# Shaping a minibinder for LolD, swap by swap

LolD is the ATP-binding subunit of a bacterial ABC transporter that releases lipoproteins from the inner membrane. The site considered here is built from helices, a strand and loops, with a mix of aromatic, aliphatic and charged side chains.

The target sequence: MSFGIEADRIFKSFGEPPQVVLQDVSLNIKEGNFVALTGKSGSGKSTLLYIVSGLDNPTSGDVKLSGKSLQQMDSKELHALRNLSIGFVFQFHYLLPELTGLENITMPARKTGTHKQVEDYALHLMESFGVSHCKDKFPSQMSGGEGQRVAIARALVQKPKFLFADEPTGNLDTTNGDKVMEIFRRINKEDGTTILFVTHDPDYAAIAEQRIHMIDGKIAEIS

The starting design, an 86-residue minibinder: SRRERERERQREQLADFQRYIAFSFSEDPQEVEDMVAILSANLPDPADQLEVMSKVMAAVLDGDDTGSDDTFAELAERELAEFLRR

Here is the predicted structure of the unmutated complex.
Amino acid sequence: MSFGIEADRIFKSFGEPPQVVLQDVSLNIKEGNFVALTGKSGSGKSTLLYIVSGLDNPTSGDVKLSGKSLQQMDSKELHALRNLSIGFVFQFHYLLPELTGLENITMPARKTGTHKQVEDYALHLMESFGVSHCKDKFPSQMSGGEGQRVAIARALVQKPKFLFADEPTGNLDTTNGDKVMEIFRRINKEDGTTILFVTHDPDYAAIAEQRIHMIDGKIAEIS
Amino acid sequence: SRRERERERQREQLADFQRYIAFSFSEDPQEVEDMVAILSANLPDPADQLEVMSKVMAAVLDGDDTGSDDTFAELAERELAEFLRR
Repeated sequence: MSFGIEADRIFKSFGEPPQVVLQDVSLNIKEGNFVALTGKSGSGKSTLLYIVSGLDNPTSGDVKLSGKSLQQMDSKELHALRNLSIGFVFQFHYLLPELTGLENITMPARKTGTHKQVEDYALHLMESFGVSHCKDKFPSQMSGGEGQRVAIARALVQKPKFLFADEPTGNLDTTNGDKVMEIFRRINKEDGTTILFVTHDPDYAAIAEQRIHMIDGKIAEIS
Repeated sequence: SRRERERERQREQLADFQRYIAFSFSEDPQEVEDMVAILSANLPDPADQLEVMSKVMAAVLDGDDTGSDDTFAELAERELAEFLRR
């Protein structure tokens, strides 16, 4: 069995008294799949995304990426997995204002001292994503759509096996949102990257191979 | 109101940036929490917290190049002091 992402009976609650956000959530996503996670605000979809990507811990249950349990990793192992094997794209780009576009994109490679080695690939990603003109720009000099595409290049520079995205088009107009989603489609198709993204947009959800719909902290439907 | 909606958007951006920092920069989640506690206690405006956090992360990257062992909390105190002198 070649599951890329496995979640087994995930529960999550916050605060005192506990407010339950996820209730017995199990899912399996095959390696190389392009999957949309949908649901209304408060459904738990972003919380689930953070848990399966290793950004947050479940209250109980287990997550495996490529068969390896995240809950059994120490902090060093998990950080290395996030840095080398996982790309993450948020709704806002969160580029460091003190760094240029190219410097932001090569930043994840600094942890391994390989940021100079990935520069040619970073420039390739910038050209492929239509943001070569942002190479020497700071984030304040970019549009939101340009910044988001630079952030996607940053997420991809180390050629991760997984790409997770939380409302990646949510702050973009239709034209820029379509550009972002086409980038995701290409990366999945050409590189075989496993993609899980959260969206409220039914048209973007329809681009995915599979849709996982959440209601009130539970999976309600898979289509 | 527009002002209330903008403040809520800034709080959401701050929360997401904190997650990004934990994802990208730290092997130890407590380190991110310590920084956040320092900044939130001293900077009520989410936009100011975001600005100072960004400067801390730039300093972390500089420290990686020079071999510095400064903690996120130490860098946060330094950048907060610089920010408050403005």

All structures and binding outcomes here are computer predictions, ranked by a model's score for the interface rather than measured.

The binder meets LolD mainly through its first and third helices. Each trial swaps one or two binder residues and is compared with the baseline, the best design up to that point.

## Trial 1: Positions 25 and 54

Q: What happens with glutamate in place of Phe25 and lysine in place of Ser54? Phe25, in helix 1, rests against LolD's Met107 and shares a backbone hydrogen bond with its Lys111. Ser54, in helix 3, touches the target's Pro97 and hydrogen-bonds to its Glu98.

A: The variant is far inferior by the score. No reliable binding arrangement is predicted, and this trial cannot divide the blame between the two new charges.

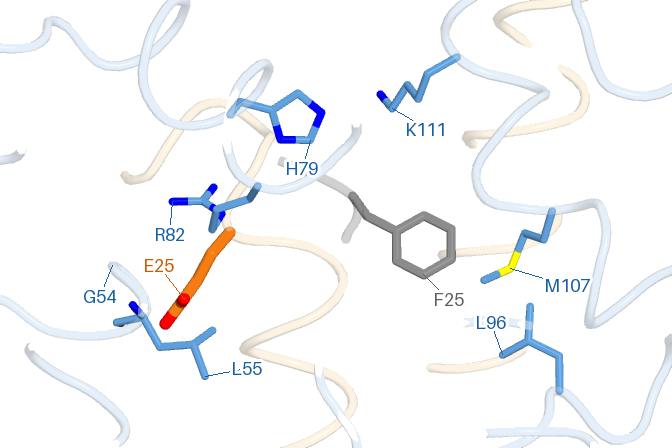
Glutamate (orange) in place of Phe25 (gray), overlaid on the earlier pose, with LolD's Met107, Lys111 and nearby residues in blue. Dashes in these pictures mark polar contacts in a single prediction; the text follows the consensus of the predictions, so the two can differ.

## Trial 2: Position 58

Q: How does isoleucine fare in place of Ala58, a helix 3 residue that touches only LolD's Glu98?

A: It is superior by the score and becomes the baseline. Ile58 keeps that contact and reaches the target's Leu96 and Leu99, probably covering hydrophobic surface that alanine is too short to bury.

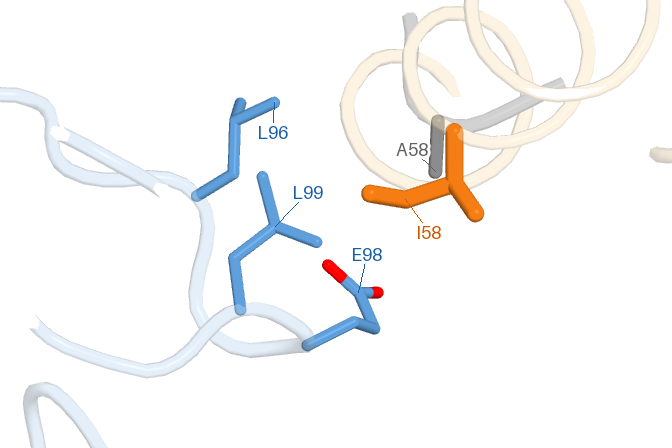
Isoleucine in place of Ala58, beside LolD's Leu96, Glu98 and Leu99.

## Trial 3: Position 58

Q: What about asparagine in place of Ile58, which lies against LolD's Leu96, Glu98 and Leu99?

A: By the score, asparagine is inferior, so isoleucine stays. Both leucine contacts disappear, suggesting that a polar side chain of similar size cannot stand in for hydrocarbon here.

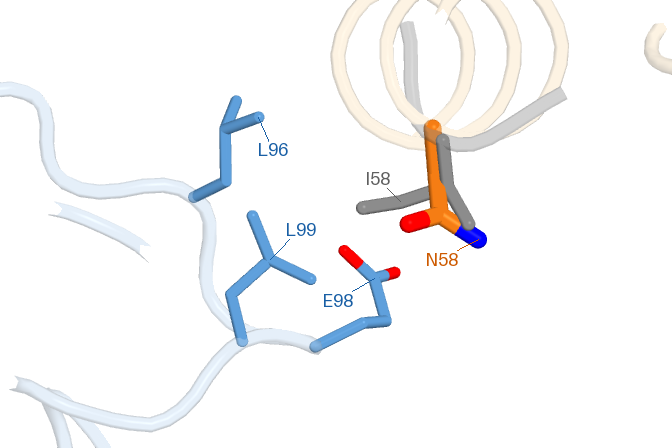
Asparagine in place of Ile58, with LolD's Leu96, Glu98 and Leu99.

## Trial 4: Position 25

Q: Phe25 contacts LolD's Met107 and Lys111. What does aspartate do in its place?

A: This design is far inferior by the score and has no dependable predicted pose. A short, charged group is probably a poor substitute for a ring lying against methionine.

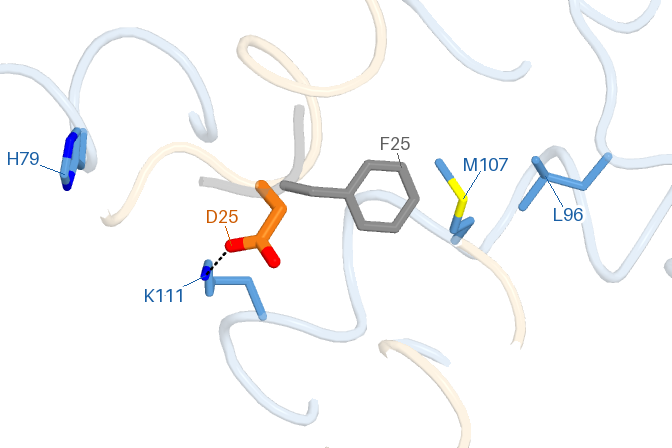
Aspartate in place of Phe25, near LolD's Met107 and Lys111.

## Trial 5: Position 25

Q: How does glutamate alone fare in place of Phe25, next to the target's Met107?

A: It too is far inferior by the score, again without a reliable pose. This swap is damaging even without trial 1's lysine, and the two acids together point to a need for nonpolar bulk.

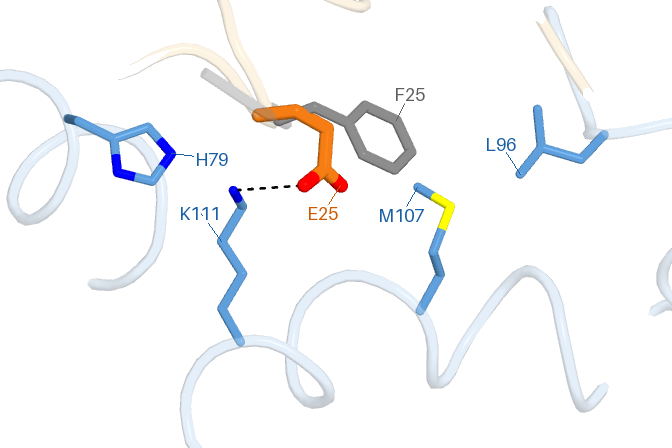
Glutamate in place of Phe25, near LolD's Met107 and Lys111.

## Trial 6: Position 65

Q: Asp65, in helix 3, forms a salt bridge with LolD's Arg110. What changes with glutamate in its place?

A: The score is essentially unchanged, and aspartate stays. Glu65 makes the same bridge, perhaps because the flexible arginine accommodates either length.

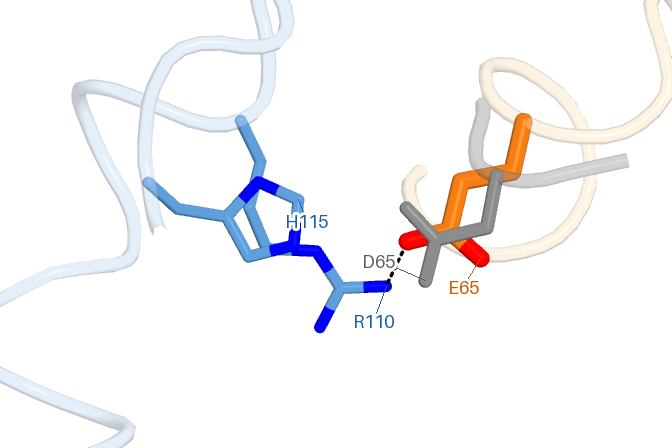
Glutamate in place of Asp65, with LolD's Arg110 and His115.

## Trial 7: Position 54

Q: What follows from leucine in place of Ser54, which touches LolD's Pro97 and hydrogen-bonds to its Glu98?

A: The result is inferior by the score. Leucine still meets the proline but has no hydroxyl to offer the glutamate, and that missing bond is the likely cost.

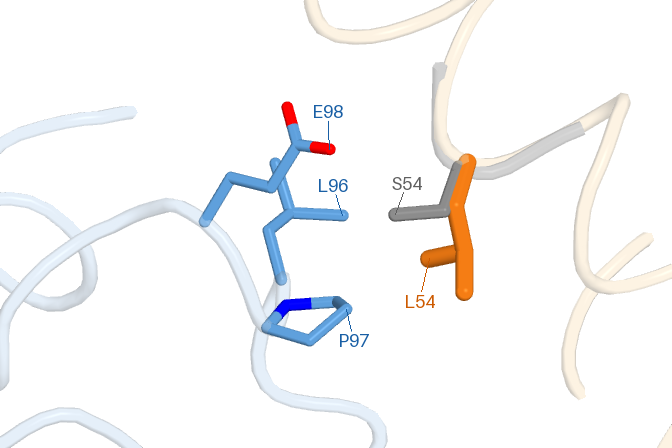
Leucine in place of Ser54, beside LolD's Pro97 and Glu98.

## Trial 8: Positions 12 and 19

Q: What of lysine in place of Glu12 and valine in place of Arg19, both in helix 1? Glu12 grazes LolD's Tyr94, while Arg19 lies against its Tyr50 and Phe90.

A: The pair scores about level with the baseline, which stands. Lys12 only brushes the target, and Val19 keeps LolD's Phe90 while trading Tyr50 for Leu55. Neither original charge seems essential, though opposing effects could cancel.

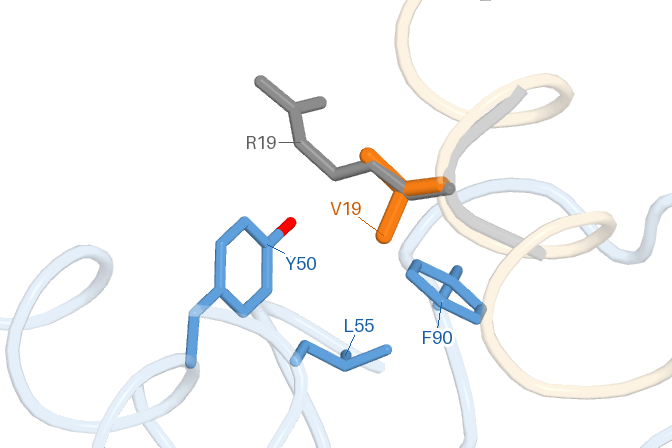
Valine in place of Arg19, with LolD's Tyr50, Leu55 and Phe90.

## Trial 9: Positions 13 and 57

Q: Gln13, in helix 1, skims LolD's Phe92 and Tyr94, and Met57, in helix 3, touches its Leu96. What happens with arginine in place of Gln13 and isoleucine in place of Met57?

A: The score hardly moves, and neither swap is kept. Arg13 settles against the target's Tyr94, and Ile57 preserves the leucine contact. The binder's Asp64 also gains a salt bridge to LolD's Lys111, with no evident net benefit.

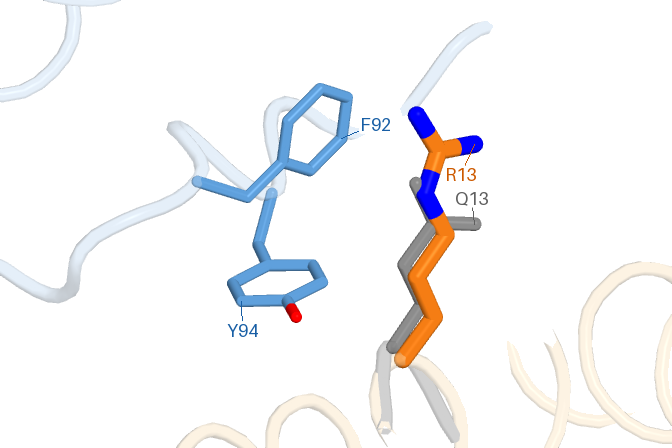
Arginine in place of Gln13, near LolD's Phe92 and Tyr94.

## Trial 10: Position 13

Q: And tyrosine in place of Gln13, at the edge of LolD's Phe92 and Tyr94?

A: It is roughly a tie, so glutamine remains. Tyr13 sits against both rings, but the binder's Asp16 loses LolD's Phe90 and its Tyr20 exchanges LolD's Met107 for Tyr94. Gains and losses may balance.

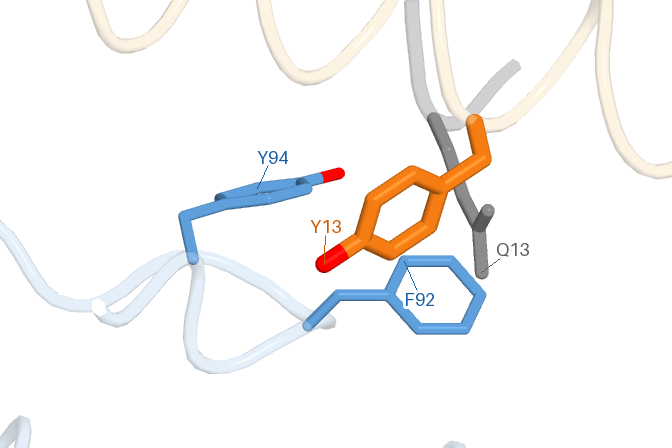
Tyrosine in place of Gln13, near LolD's Phe92 and Tyr94.

## Trial 11: Positions 58 and 64

Q: What comes of valine in place of Ile58 with leucine in place of Asp64? Ile58 contacts LolD's Leu96, Glu98 and Leu99, while Asp64, farther along helix 3, scarcely reaches its Lys111.

A: The combination is superior by the score and becomes the baseline. Val58 loses both leucine contacts, while Leu64 lies against the target's Arg110 and Lys111. Those residues have long hydrocarbon stems that could suit leucine, though this trial alone cannot separate the swaps.

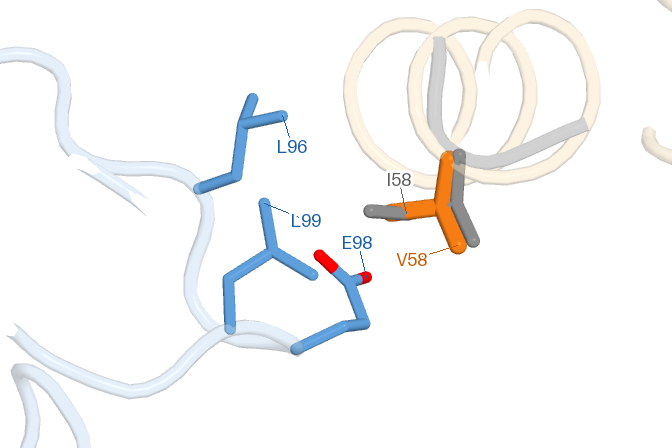
Valine in place of Ile58, beside LolD's Leu96, Glu98 and Leu99.

## Trial 12: Position 27

Q: Glu27, in the loop after helix 1, touches LolD's His79. Does histidine in its place matter?

A: Not noticeably by the score, so glutamate stays. His27 keeps that contact, touches the target's Lys76 and makes a backbone hydrogen bond with its Ser75. Extra contacts do not always strengthen predicted binding.

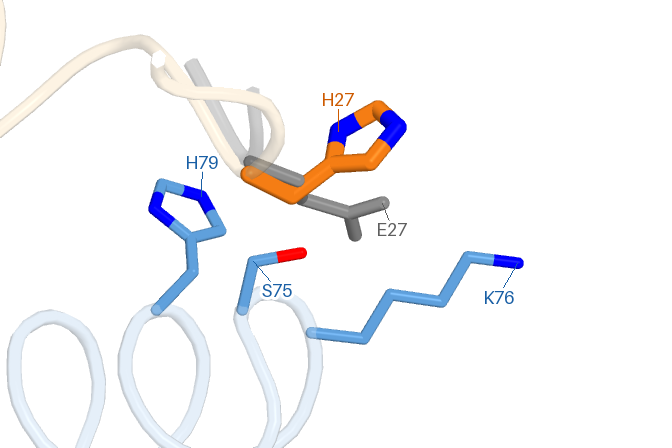
Histidine in place of Glu27, with LolD's Ser75, Lys76 and His79.

## Trial 13: Position 61

Q: Leu61, in helix 3, rests on LolD's Met107 and Arg110, with a backbone hydrogen bond to the latter. How does phenylalanine compare?

A: Phenylalanine is inferior by the score. It touches the same residues but loses the hydrogen bond, possibly because the larger ring alters the local spacing.

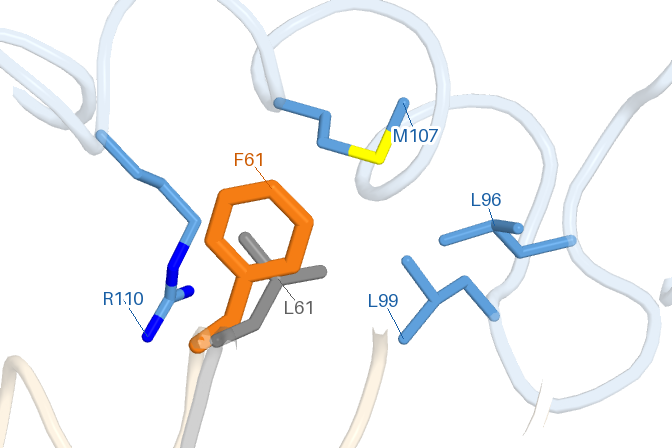
Phenylalanine in place of Leu61, near LolD's Met107 and Arg110.

## Trial 14: Position 58

Q: With Leu64 now in the binder, what does isoleucine do in place of Val58, which touches only LolD's Glu98?

A: It is far superior by the score and is carried forward. Contacts with the target's Leu96 and Leu99 return, apparently thanks to one extra carbon. Helix 1 also adjusts: Arg9 and Glu12 meet LolD's Phe92, and Gln13 hydrogen-bonds to the backbone of LolD's His93, although Tyr20 loses its hydrogen bond to the target's Arg154.

This design differs from that of trial 2 only by Leu64, so that swap now earns credit of its own.

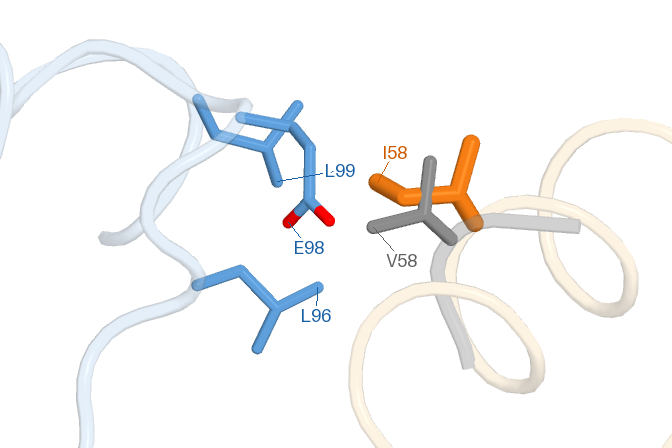
Isoleucine in place of Val58, beside LolD's Leu96, Glu98 and Leu99.

## Trial 15: Position 26

Q: The binder's loop residue Ser26 makes backbone hydrogen bonds with LolD's His79 and Arg82. What if valine takes its place?

A: The swap is inferior by the score. Of the two bonds, only the one to His79 survives, perhaps because branched valine restricts the loop's shape.

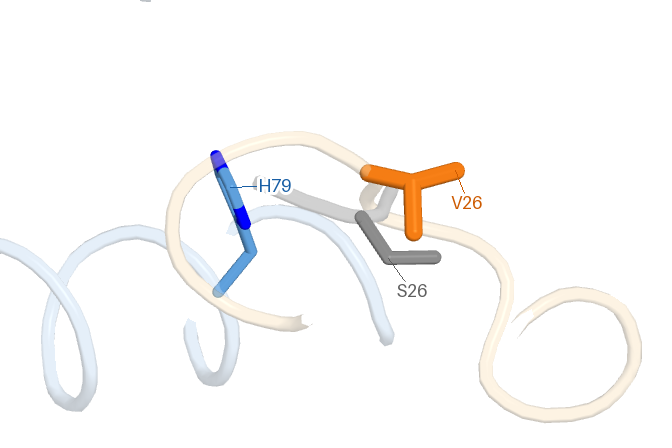
Valine in place of Ser26 near LolD's His79, with the old binder overlaid on the new pose.

## Trial 16: Positions 17 and 24

Q: How does helix 1 respond to tyrosine in place of Phe17 and leucine in place of Ser24? Phe17 lies against LolD's Tyr94 and Leu96, and Ser24 makes a backbone hydrogen bond with its Asn83.

A: By the score, the pair is far inferior. Tyr17 loses the leucine contact, and Leu24 gives up the hydrogen bond while touching the target's Pro108. The binder's Gln13 and Asp16 also lose their bonds to LolD's backbone. Either swap, or both, could be responsible.

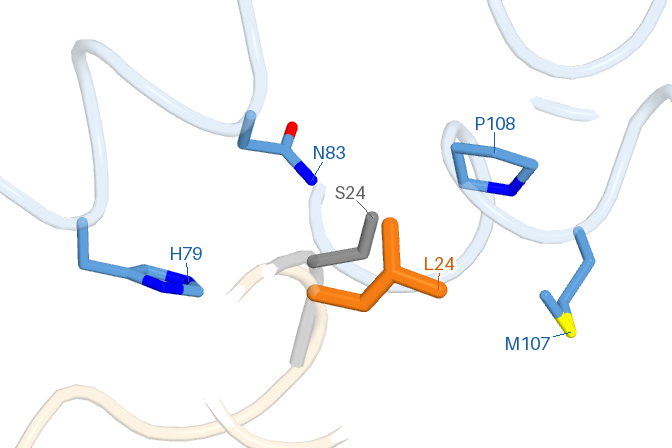
Leucine in place of Ser24, near LolD's Asn83 and Pro108.

## Trial 17: Position 16

Q: Asp16, in helix 1, touches LolD's Phe90 and Phe92 and hydrogen-bonds to the latter's backbone. What does glutamine do in its place?

A: Glutamine is far inferior by the score. It contacts the target's Phe92 and Tyr94, but the hydrogen bond vanishes, as does the one from the binder's Gln13 to LolD's His93. Aspartate's short carboxylate probably helps align the helix with this loop.

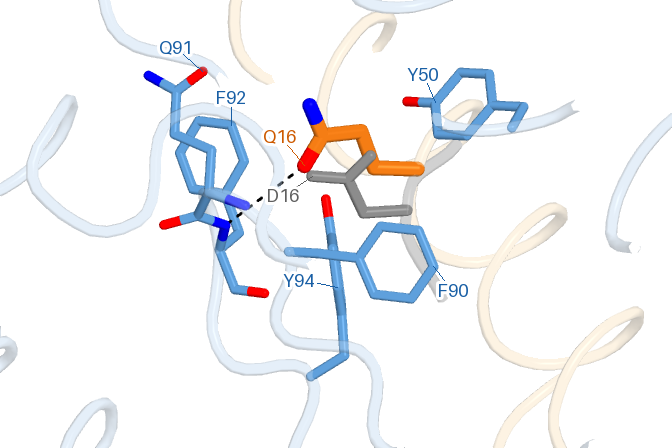
Glutamine in place of Asp16, with LolD's Phe90, Phe92 and Tyr94.

## Trial 18: Positions 23 and 24

Q: What happens with tyrosine in place of Phe23 and glutamine in place of Ser24? Phe23, late in helix 1, nestles among LolD's Ser53, Leu55, Arg82, Ile86 and Phe88, while Ser24 has a backbone hydrogen bond with its Asn83.

A: The variant is inferior by the score, and the baseline holds. The binder shifts, with Tyr23 retaining only Arg82 from that pocket. Both new residues make backbone hydrogen bonds with the target's His79, and Gln24 also bonds to its Asn83. The largely nonpolar pocket may disfavor a hydroxyl, but neither swap is tested alone.

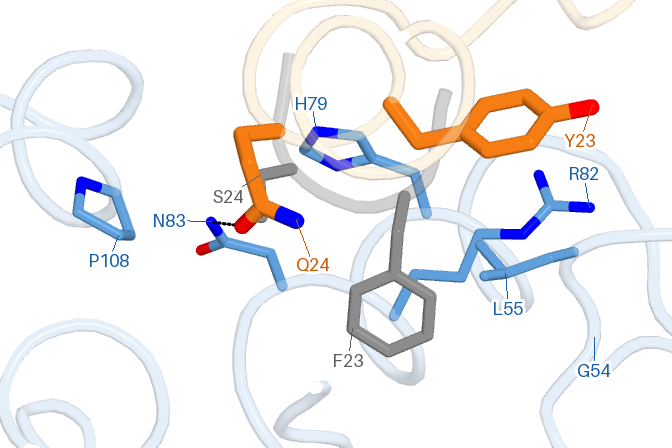
Tyrosine in place of Phe23 and glutamine in place of Ser24 near LolD's His79, Arg82 and Asn83, with the old binder overlaid on the new pose.

## The top-ranked design

The design from trial 14 ranks highest. It carries isoleucine in place of Ala58 and leucine in place of Asp64, is far superior to the start by the score, and has a confidently predicted interface.

Its sequence: SRRERERERQREQLADFQRYIAFSFSEDPQEVEDMVAILSANLPDPADQLEVMSKVMIAVLDGLDTGSDDTFAELAERELAEFLRR

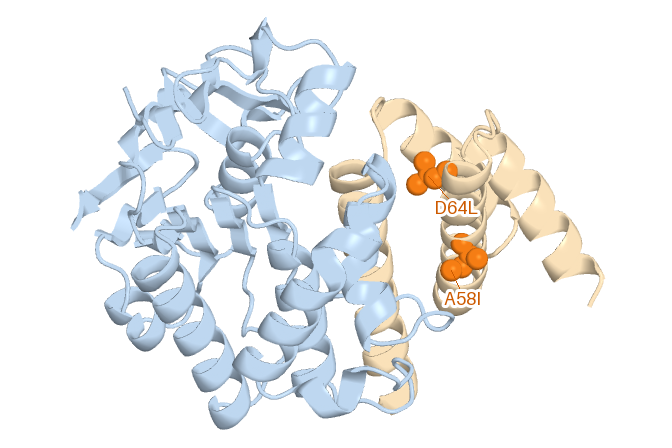
The final complex, with LolD in pale blue, the binder in pale orange and the changed side chains as orange spheres.

## What LolD wants from a binder

On helix 3, the predictions favor well-fitted aliphatic side chains: Ile58 to reach LolD's Leu96 and Leu99, Leu61 against its Met107 and Arg110, and Leu64 along its Arg110 and Lys111. Polar partners flank them, with Ser54 bonding to the target's Glu98 and either acid at position 65 pairing with its Arg110.

On helix 1, they favor keeping Phe25 against LolD's Met107 and Asp16 bonded to the backbone of its Phe92, with Ser26 in the binder's following loop. The binder's Phe17, Phe23 and Ser24 also look worth keeping, though that evidence comes from paired swaps. Binder positions 12, 13, 19, 27 and 57 appear more tolerant.

The predictions argue most strongly against an acid at binder position 25, glutamine at 16, and tyrosine at 17 combined with leucine at 24. They also disfavor a smaller or polar residue at 58, and added bulk that costs a hydrogen bond at 26, 54 or 61.